# Side-chain recognition between a minibinder and FabZ

The target was 3-hydroxyacyl-[acyl-carrier-protein] dehydratase FabZ from the PVC group, possibly a single domain of it.

Target sequence: MRKEIDALLKNFVSDGDAASAELAFPAGFSGFQGHFPEQPVLPGVCQLTLAMVMADRMCGKRMKMGAATNAKFVAMVVPDQPLEIKCTLADGTLSASLTSKGERVGQFKLKVEHA

Starting binder, 84 residues: QPPPPPELEITLDNPDDEDEETIFRNFFGARNPRLEAESPEGGVVRITYRSRGRTRTRRFPYRRTAERDSLDALLQIHAALAAQ

Predicted starting complex, target first:
Amino acid sequence: MRKEIDALLKNFVSDGDAASAELAFPAGFSGFQGHFPEQPVLPGVCQLTLAMVMADRMCGKRMKMGAATNAKFVAMVVPDQPLEIKCTLADGTLSASLTSKGERVGQFKLKVEHA
Amino acid sequence: QPPPPPELEITLDNPDDEDEETIFRNFFGARNPRLEAESPEGGVVRITYRSRGRTRTRRFPYRRTAERDSLDALLQIHAALAAQ
């Protein structure tokens, strides 16, 4: 899943402490499996995976996810919906914010640990 | 007796006070989020949220004991629930 999401990222920019990227999840994305076709909604666990893909790029290597706190899934994410993710990394904590066309979709804080 | 393996911790905000079925449908995409442990050597993810004025906890087993990584455990749980 990490590699699949990494391949979807566009316009990734980072100064090491803050990063942003754009993406959309195609209908064939593996995270839509297990749902009925009438409700193709991205599970929140896939949004956490996206945040960790951002952490991997910011750190230049695969990172481990520790605890997640304050994970908030505000709006449903459907296939082909345009998304922007913004991350800040401080003291081993990644704060991630996911938006679509300026509207909030999800927010999470993740502990990020070296492998 | 050996100490239990450390549990992986996830806390979900539930500001709209949704029920458990809705919370885990949104998080795992699963209508019946229930798994049985297949091995006593496996790990556990503990997921905590507030609902109806109470702190509630669900525990999800995962089978792999690779690196201690909460995301790898969550993805195993997601895949197991999708296969039901």

Nothing was measured in a laboratory: every structure and outcome here is a computed prediction.

## Strand 1 and the ends of helix 2

The variant with binder glutamate 9 to proline and serine 70 to proline behaved in the prediction as a compromised binder. In strand 1, Pro9 kept a backbone hydrogen bond to target Ala68. At the start of helix 2, however, Pro70 lost the bonds that serine had made to the backbone of target Met65 and Gly66. Proline has no amide hydrogen to donate, which probably contributed. The starting design remained the parent.

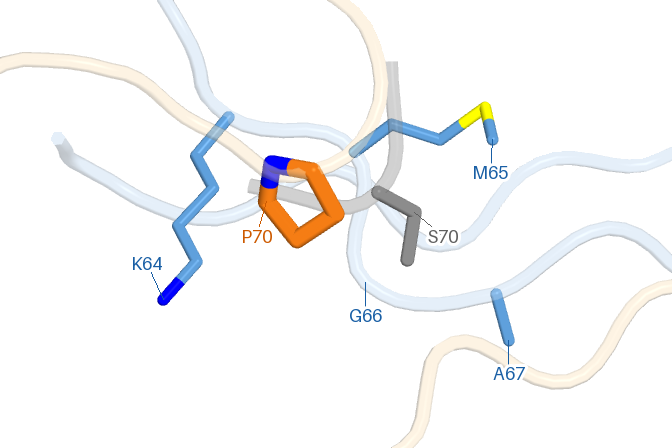
Serine 70 to proline beside target Lys64, Met65, Gly66 and Ala67, with the old side chain gray, the new one orange and target residues blue. In every panel, a dashed line is a polar contact in that particular model; the text goes by what most predictions agree on, which may be fewer bonds.

Engineered into the parent, serine 70 to glutamine and histidine 78 to lysine loosened predicted binding. Gln70 kept the backbone pairing with target Met65 but lacked serine's additional hydrogen bonds. Further along helix 2, Lys78 traded histidine's packing against target Val45 for contacts with Gly31 and Pro43, including a bond to the Gly31 backbone. Either substitution could have been responsible.

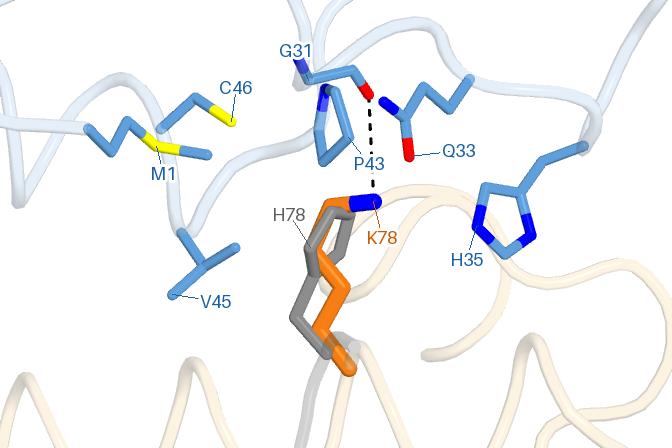
Histidine 78 to lysine near target Gly31, Pro43 and Val45.

Isoleucine 10 to leucine, aspartate 13 to histidine, phenylalanine 28 to histidine and aspartate 69 to glutamate together appeared highly detrimental to modelled binding. No reliable complex emerged. In the parent, Ile10 had rested on target Ala68 and Asp13 on target Asn70 and Lys72, while Asp69, just before helix 2, had engaged target Arg2, Lys64 and Met65. Several contact points were altered at once, so the cause was unresolved.

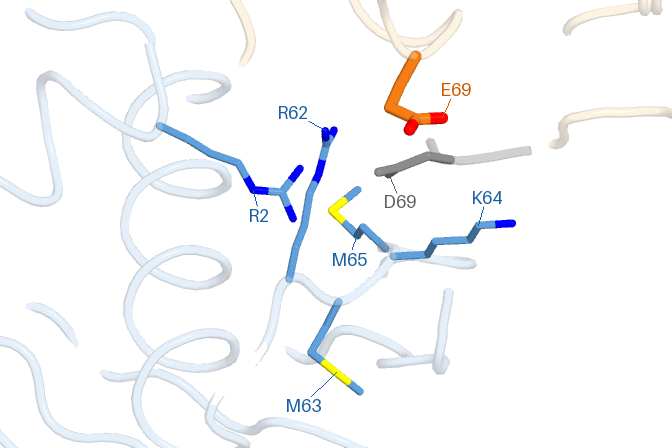
Aspartate 69 to glutamate, overlaid on the parent's pose near target Arg2, Lys64 and Met65.

For glutamate 9 to serine, aspartate 13 to asparagine, serine 70 to leucine and histidine 78 to arginine, the computed call was better. Leu70 kept the backbone bond to target Met65 and lay across Met65, Gly66 and Ala67, plausibly replacing serine's polar contacts with hydrophobic coverage. Arg78 bonded to the backbone of target Gly31, Asn13 stayed paired with target Ala71, and Ser9 made only slight contact. No substitution could be credited alone. All four were carried into the new parent.

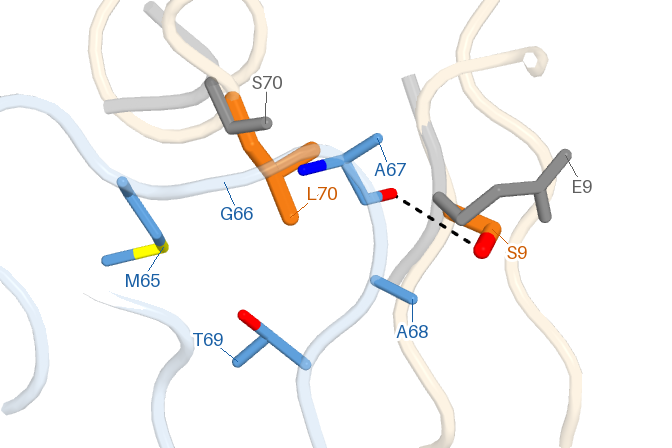
Serine 70 to leucine and glutamate 9 to serine along target Met65 to Thr69.

## Packing along the strand and helices

The variant with leucine 8 to isoleucine, phenylalanine 28 to alanine, leucine 70 to phenylalanine and aspartate 72 to asparagine was modelled as a severely compromised binder, with no dependable placement. Alanine removed the helix 1 ring that had packed against target Val45, and asparagine removed the charge that had paired with target Arg62. A rigid ring at position 70 may also have fitted the target strand poorly.

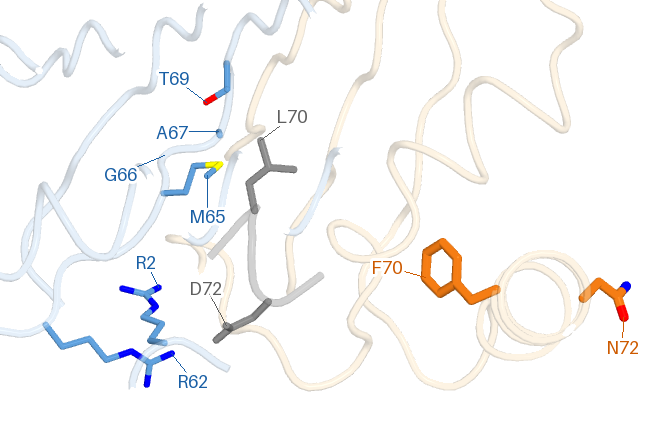
Leucine 70 to phenylalanine and aspartate 72 to asparagine, overlaid on the parent's pose near target Arg62, Met65 and Gly66.

Introduced together, leucine 8 to glutamate, serine 9 to arginine, arginine 25 to methionine and leucine 74 to tyrosine greatly loosened predicted binding. The binding mode became uncertain. Arg25 in helix 1 had leaned on target Phe36, but the other three residues had made little or no steady contact. The parent's contacts therefore did little to explain so large a loss.

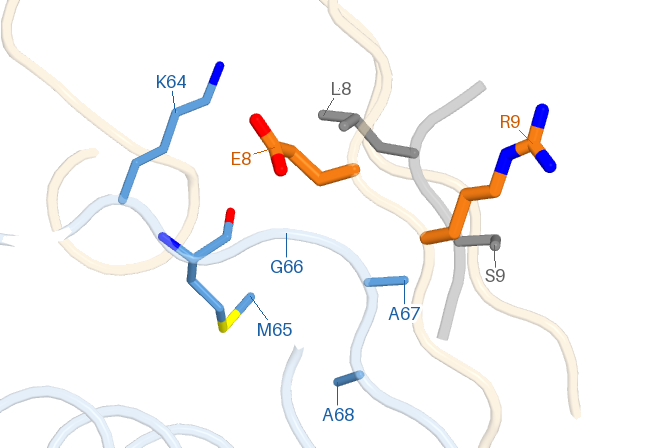
Serine 9 to arginine and leucine 8 to glutamate beside target Lys64 to Ala68.

Proline 15 to isoleucine with aspartate 69 to glutamate appeared strongly detrimental in the prediction, which gave no trustworthy arrangement. Pro15, in the loop after strand 1, had packed against target Lys72. Asp69 had combined a salt bridge to target Arg2 with a bond to the Met65 backbone. Both variants containing Glu69 fared very poorly, suggesting that one extra methylene upset this geometry, although it was never tested alone.

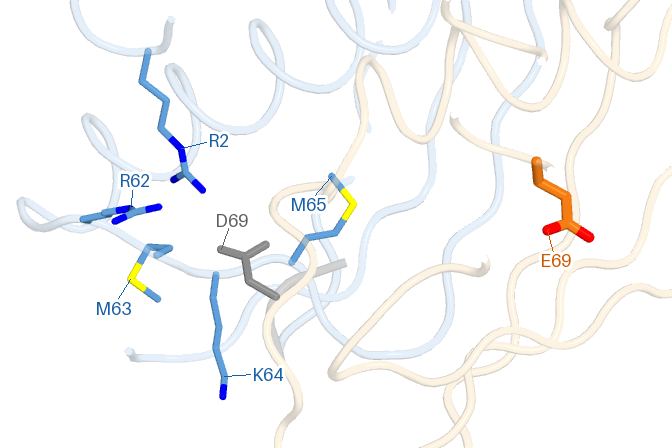
Aspartate 69 to glutamate, superimposed on the parent's pose beside target Arg2, Arg62 and Met65.

Serine 9 to threonine with phenylalanine 28 to alanine drew a computed call of much worse. Again the binder could not be placed reliably. Ser9 had only grazed target Ala67 and Ala68, whereas Phe28 had packed against target Val45. This second large loss with Ala28 pointed to the missing ring, which may also have supported the binder's own fold.

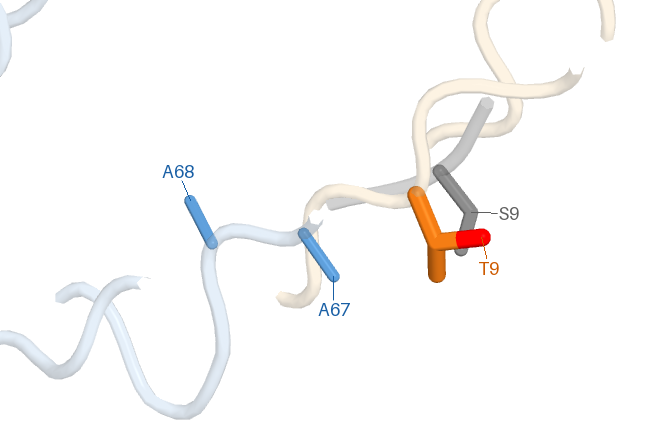
Serine 9 to threonine next to target Ala67 and Ala68.

The variant with leucine 70 to tyrosine and arginine 78 to isoleucine behaved as a greatly weakened binder in the model, lacking a credible complex. Isoleucine could not reproduce arginine's hydrogen bond to target Gly31. Tyrosine, like phenylalanine earlier, put a ring where leucine had lain against target Met65 to Ala67. That surface may suit an aliphatic side chain better, though neither ring was tried in isolation.

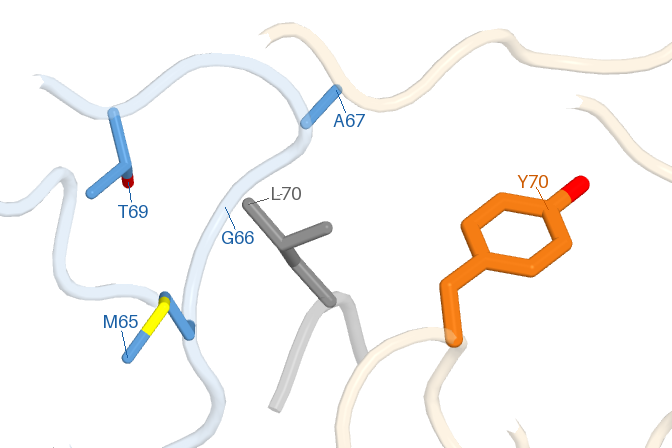
Leucine 70 to tyrosine, overlaid on the parent's pose at target Met65, Gly66 and Ala67.

Built into the parent, asparagine 13 to glutamine and leucine 71 to tryptophan sharply loosened predicted binding. Gln13 preserved the contacts with target Ala71 and Lys72. Leu71 had nestled among target Leu48, Thr49, Met52 and Met65, but tryptophan retained only Met65. Nearby, binder Asp69 lost its bond to the target backbone. The indole was probably too large for this hydrophobic pocket.

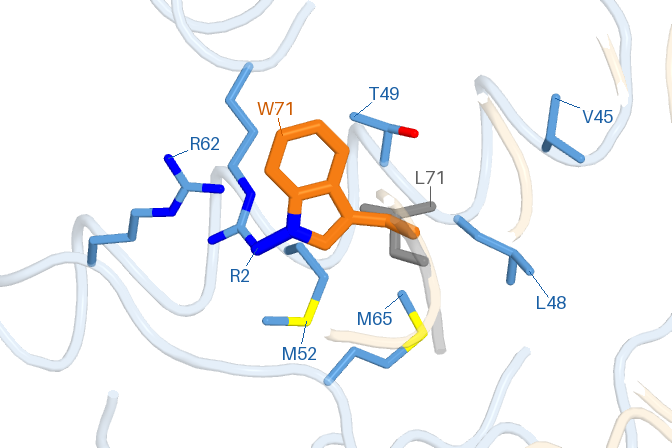
Leucine 71 to tryptophan among target Leu48, Thr49, Met52 and Met65.

## The rim of the interface

Proline 15 to aspartate with alanine 82 to leucine appeared beneficial to predicted binding. Asp15 touched target Lys72 less than proline had, though it brought a complementary charge near that lysine. Leu82, at the far end of helix 2, brushed target Gln33 and Gly34, where alanine had made no steady contact. Binder Leu70 also gained packing against target Ala68. These modest changes explained the gain only partly. The variant became the parent.

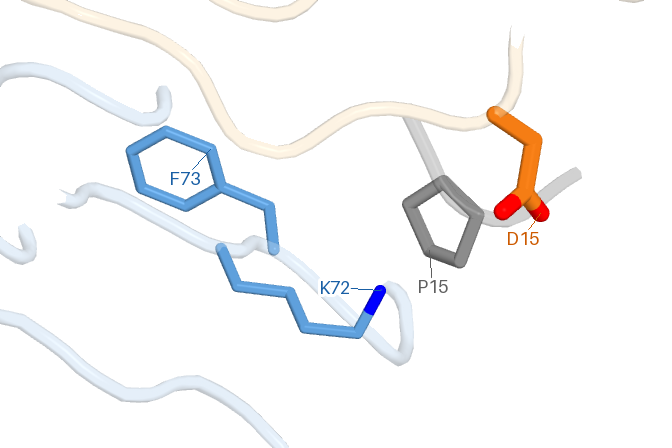
Proline 15 to aspartate near target Lys72 and Phe73.

For leucine 12 to serine and leucine 82 to isoleucine, the computed call was worse. Both leucines had touched the target only lightly, yet strand 1 slipped by two residues. Binder Glu7 now paired with target Ala68 and binder Ser9 with target Ala71, while Ile10 lost its packing. Leu12, just beyond the strand and close to target Phe73, may have helped to fix the register.

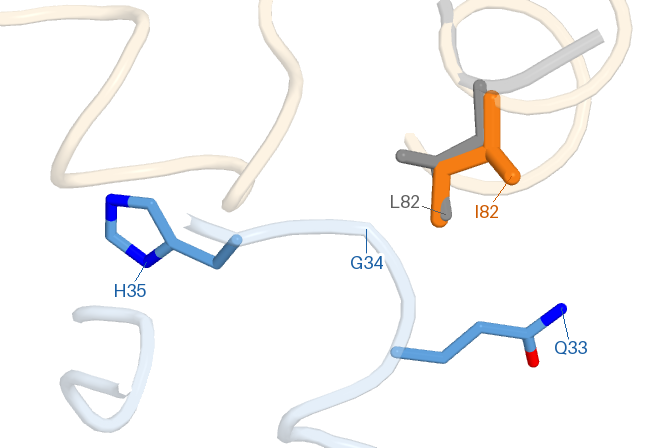
Leucine 82 to isoleucine beside target Gln33, Gly34 and His35.

The variant with isoleucine 10 to lysine and arginine 78 to proline was predicted to be a badly compromised binder, and its position was unresolved. Lysine put a charge where isoleucine had packed against target Ala68. Proline removed the side chain that by then bonded to the backbone of both target Gly31 and Gln33, and it may have distorted helix 2.

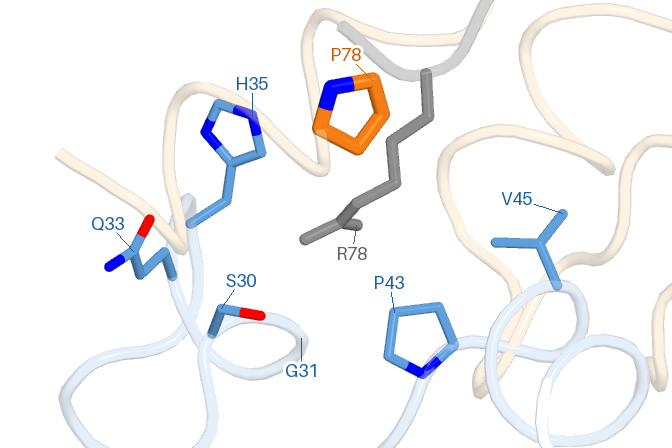
Arginine 78 to proline, overlaid on the parent's pose near target Gly31 and Gln33.

## Helix 1 and the preceding loop

Engineered into the parent, threonine 11 to asparagine, leucine 12 to alanine, phenylalanine 27 to serine and leucine 75 to isoleucine greatly weakened modelled binding. No convincing complex formed. Phe27 had packed against target Gly44, Val45, Leu48 and Phe73, a surface that serine was too small and polar to cover. This was a plausible cause, but Thr11 had paired with the target strand and Leu75 had touched target Met1, so these could also have mattered.

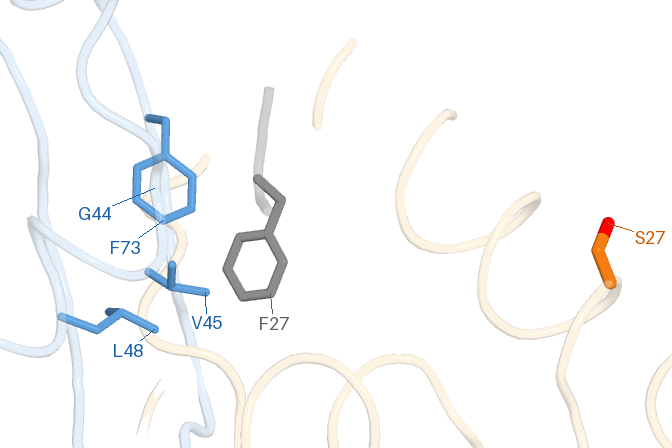
Phenylalanine 27 to serine, overlaid on the parent's pose among target Gly44, Val45, Leu48 and Phe73.

Leucine 12 to arginine, asparagine 13 to tyrosine, phenylalanine 27 to tryptophan and alanine 30 to leucine appeared very detrimental to predicted binding. Trp27 kept most of phenylalanine's contacts, and Leu30 just reached target Phe36. Tyr13 found target Val74 and Arg104 but gave up the hydrogen bonds to Asn70 and Ala71. Binder Ile10 and Thr11 also lost hold of target Ala68. The new contacts apparently did not compensate for the disturbed strand.

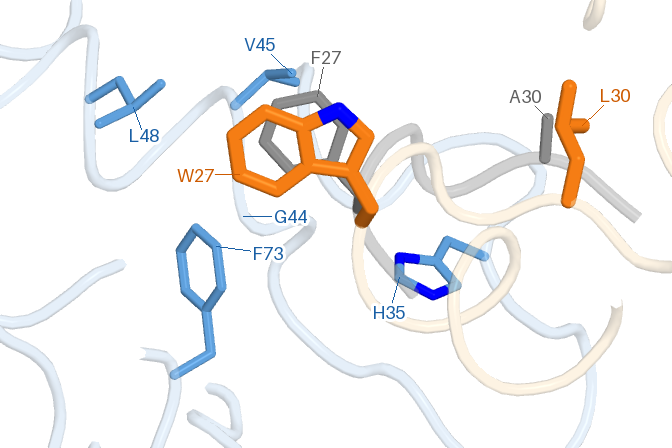
Phenylalanine 27 to tryptophan and alanine 30 to leucine near target His35, Val45, Leu48 and Phe73.

Arginine 25 to lysine with leucine 82 to aspartate received a computed call of worse. Lys25 only skimmed target His35 and Phe36, perhaps because it lacked the flat guanidinium group that lets arginine lie against a ring. Asp82 lost leucine's light contact with target Gln33 and Gly34. Elsewhere, binder Glu67 lost a backbone hydrogen bond to target Lys64.

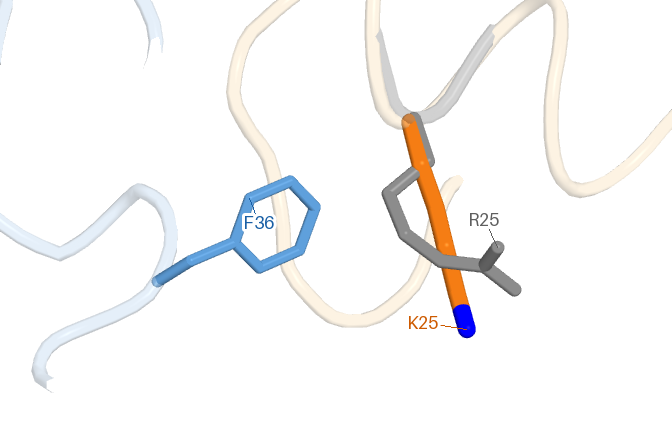
Arginine 25 to lysine beside target Phe36.

## Polar contacts around the hydrophobic core

The variant with aspartate 72 to glutamate and arginine 78 to leucine behaved as a poorer binder in the prediction. Glu72 kept the salt bridge to target Arg62 and added one to Arg2. Leu78, however, made no steady contact in place of arginine's bonds to target Gly31 and Gln33, and binder Leu71 left target Leu48. These losses seemingly outweighed the additional ion pair.

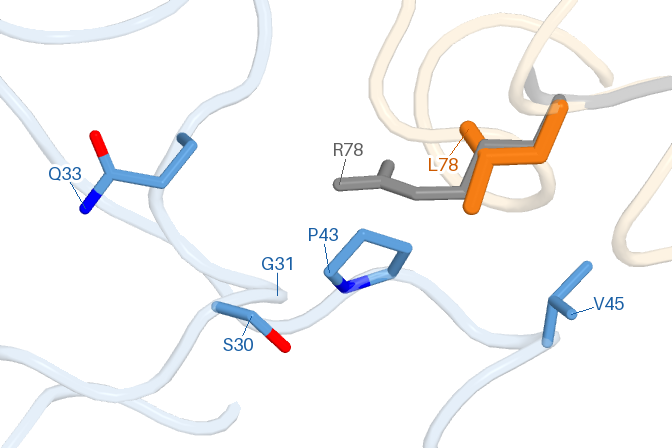
Arginine 78 to leucine near target Ser30, Gly31 and Gln33.

Placed in the parent, asparagine 13 to aspartate, aspartate 15 to tryptophan, phenylalanine 27 to tyrosine and leucine 82 to tyrosine markedly loosened predicted binding. Tyr27 matched phenylalanine's contacts, Trp15 packed against target Lys72 and Val74, and Tyr82 met target Gly34. Yet hydrogen bonds were lost from binder positions 9, 13 and 78 to target Ala68, Asn70 and Gln33, respectively. Burying the Tyr27 hydroxyl may also have been costly, but the contacts did not fully explain the size of the drop.

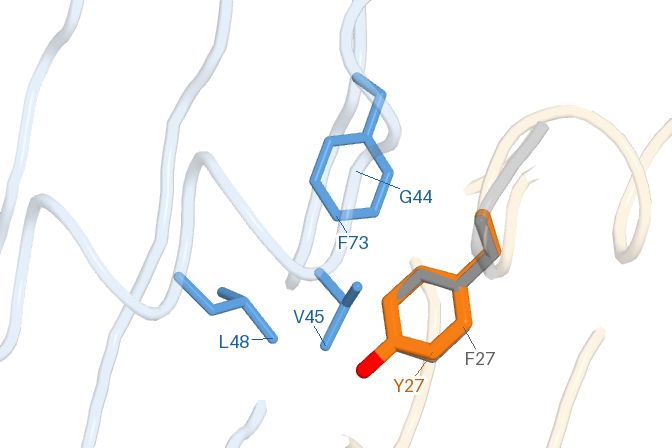
Phenylalanine 27 to tyrosine among target Gly44, Val45, Leu48 and Phe73.

Leucine 8 to isoleucine, asparagine 13 to aspartate, arginine 64 to tyrosine and aspartate 72 to glutamate appeared detrimental to computed binding. Binder positions 8 and 64 still made little or no contact. Asp13 exchanged a hydrogen bond to target Asn70 for a salt bridge with Lys72, and Glu72 again reached target Arg2. As in the earlier Glu72 variant, binder Glu67 lost its bond to target Lys64. Extra ion pairs were again not enough, and the parent was retained.

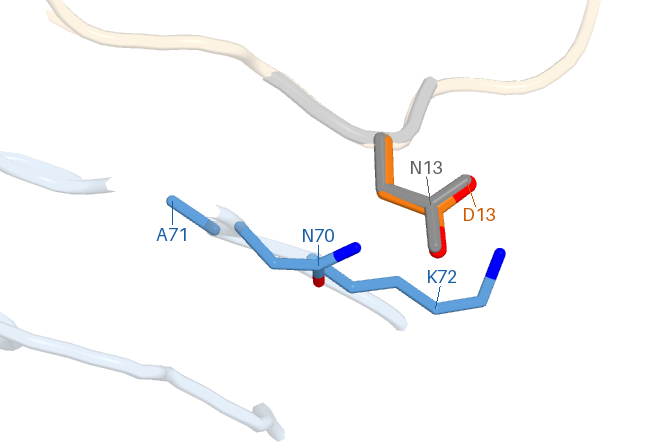
Asparagine 13 to aspartate beside target Asn70, Ala71 and Lys72.

## The interface as a whole

The best design carried Ser9, Asn13, Asp15, Leu70, Arg78 and Leu82 in place of the starting residues. Its interface was modelled with confidence, and it was predicted to bind far better than the starting design.

Final binder: QPPPPPELSITLNNDDDEDEETIFRNFFGARNPRLEAESPEGGVVRITYRSRGRTRTRRFPYRRTAERDLLDALLQIRAALLAQ

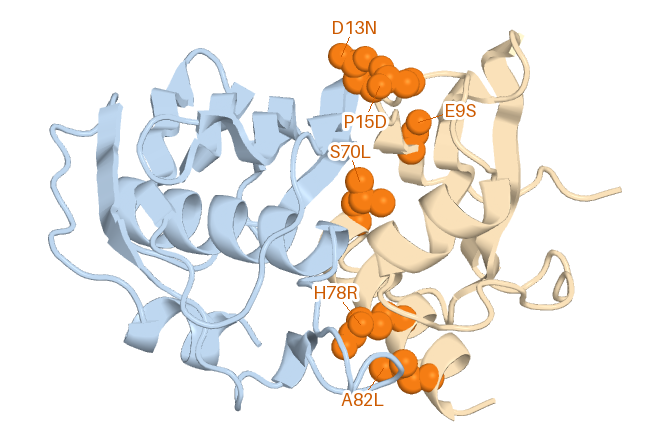
The final complex, with the target pale blue, the binder pale orange and side chains that differ from the start as orange spheres.

Every variant combined substitutions, so preferences at single positions remained inferences. The predictions favored a binder strand in which Ser9, Thr11 and Asn13 paired with target Ala68 and Ala71, supported by hydrophobic Ile10 and Leu12. They favored a nonpolar core of well-matched size: Phe27 against target Gly44, Val45, Leu48 and Phe73, Phe28 on Val45, Leu70 along the target strand, and Leu71 in the pocket by target Met52.

Around that core, the predictions preferred short acidic side chains at binder positions 69 and 72, facing target Arg2 and Arg62. They also preferred arginine at 25, against target Phe36, and at 78, donating hydrogen bonds to the backbone of target Gly31 and Gln33. Asp15 and Leu82 suited the rim. They disfavored proline in helix 2, aromatic rings at 70 or 71, small residues at 27 or 28, and added contacts that came at the expense of the backbone hydrogen bonds.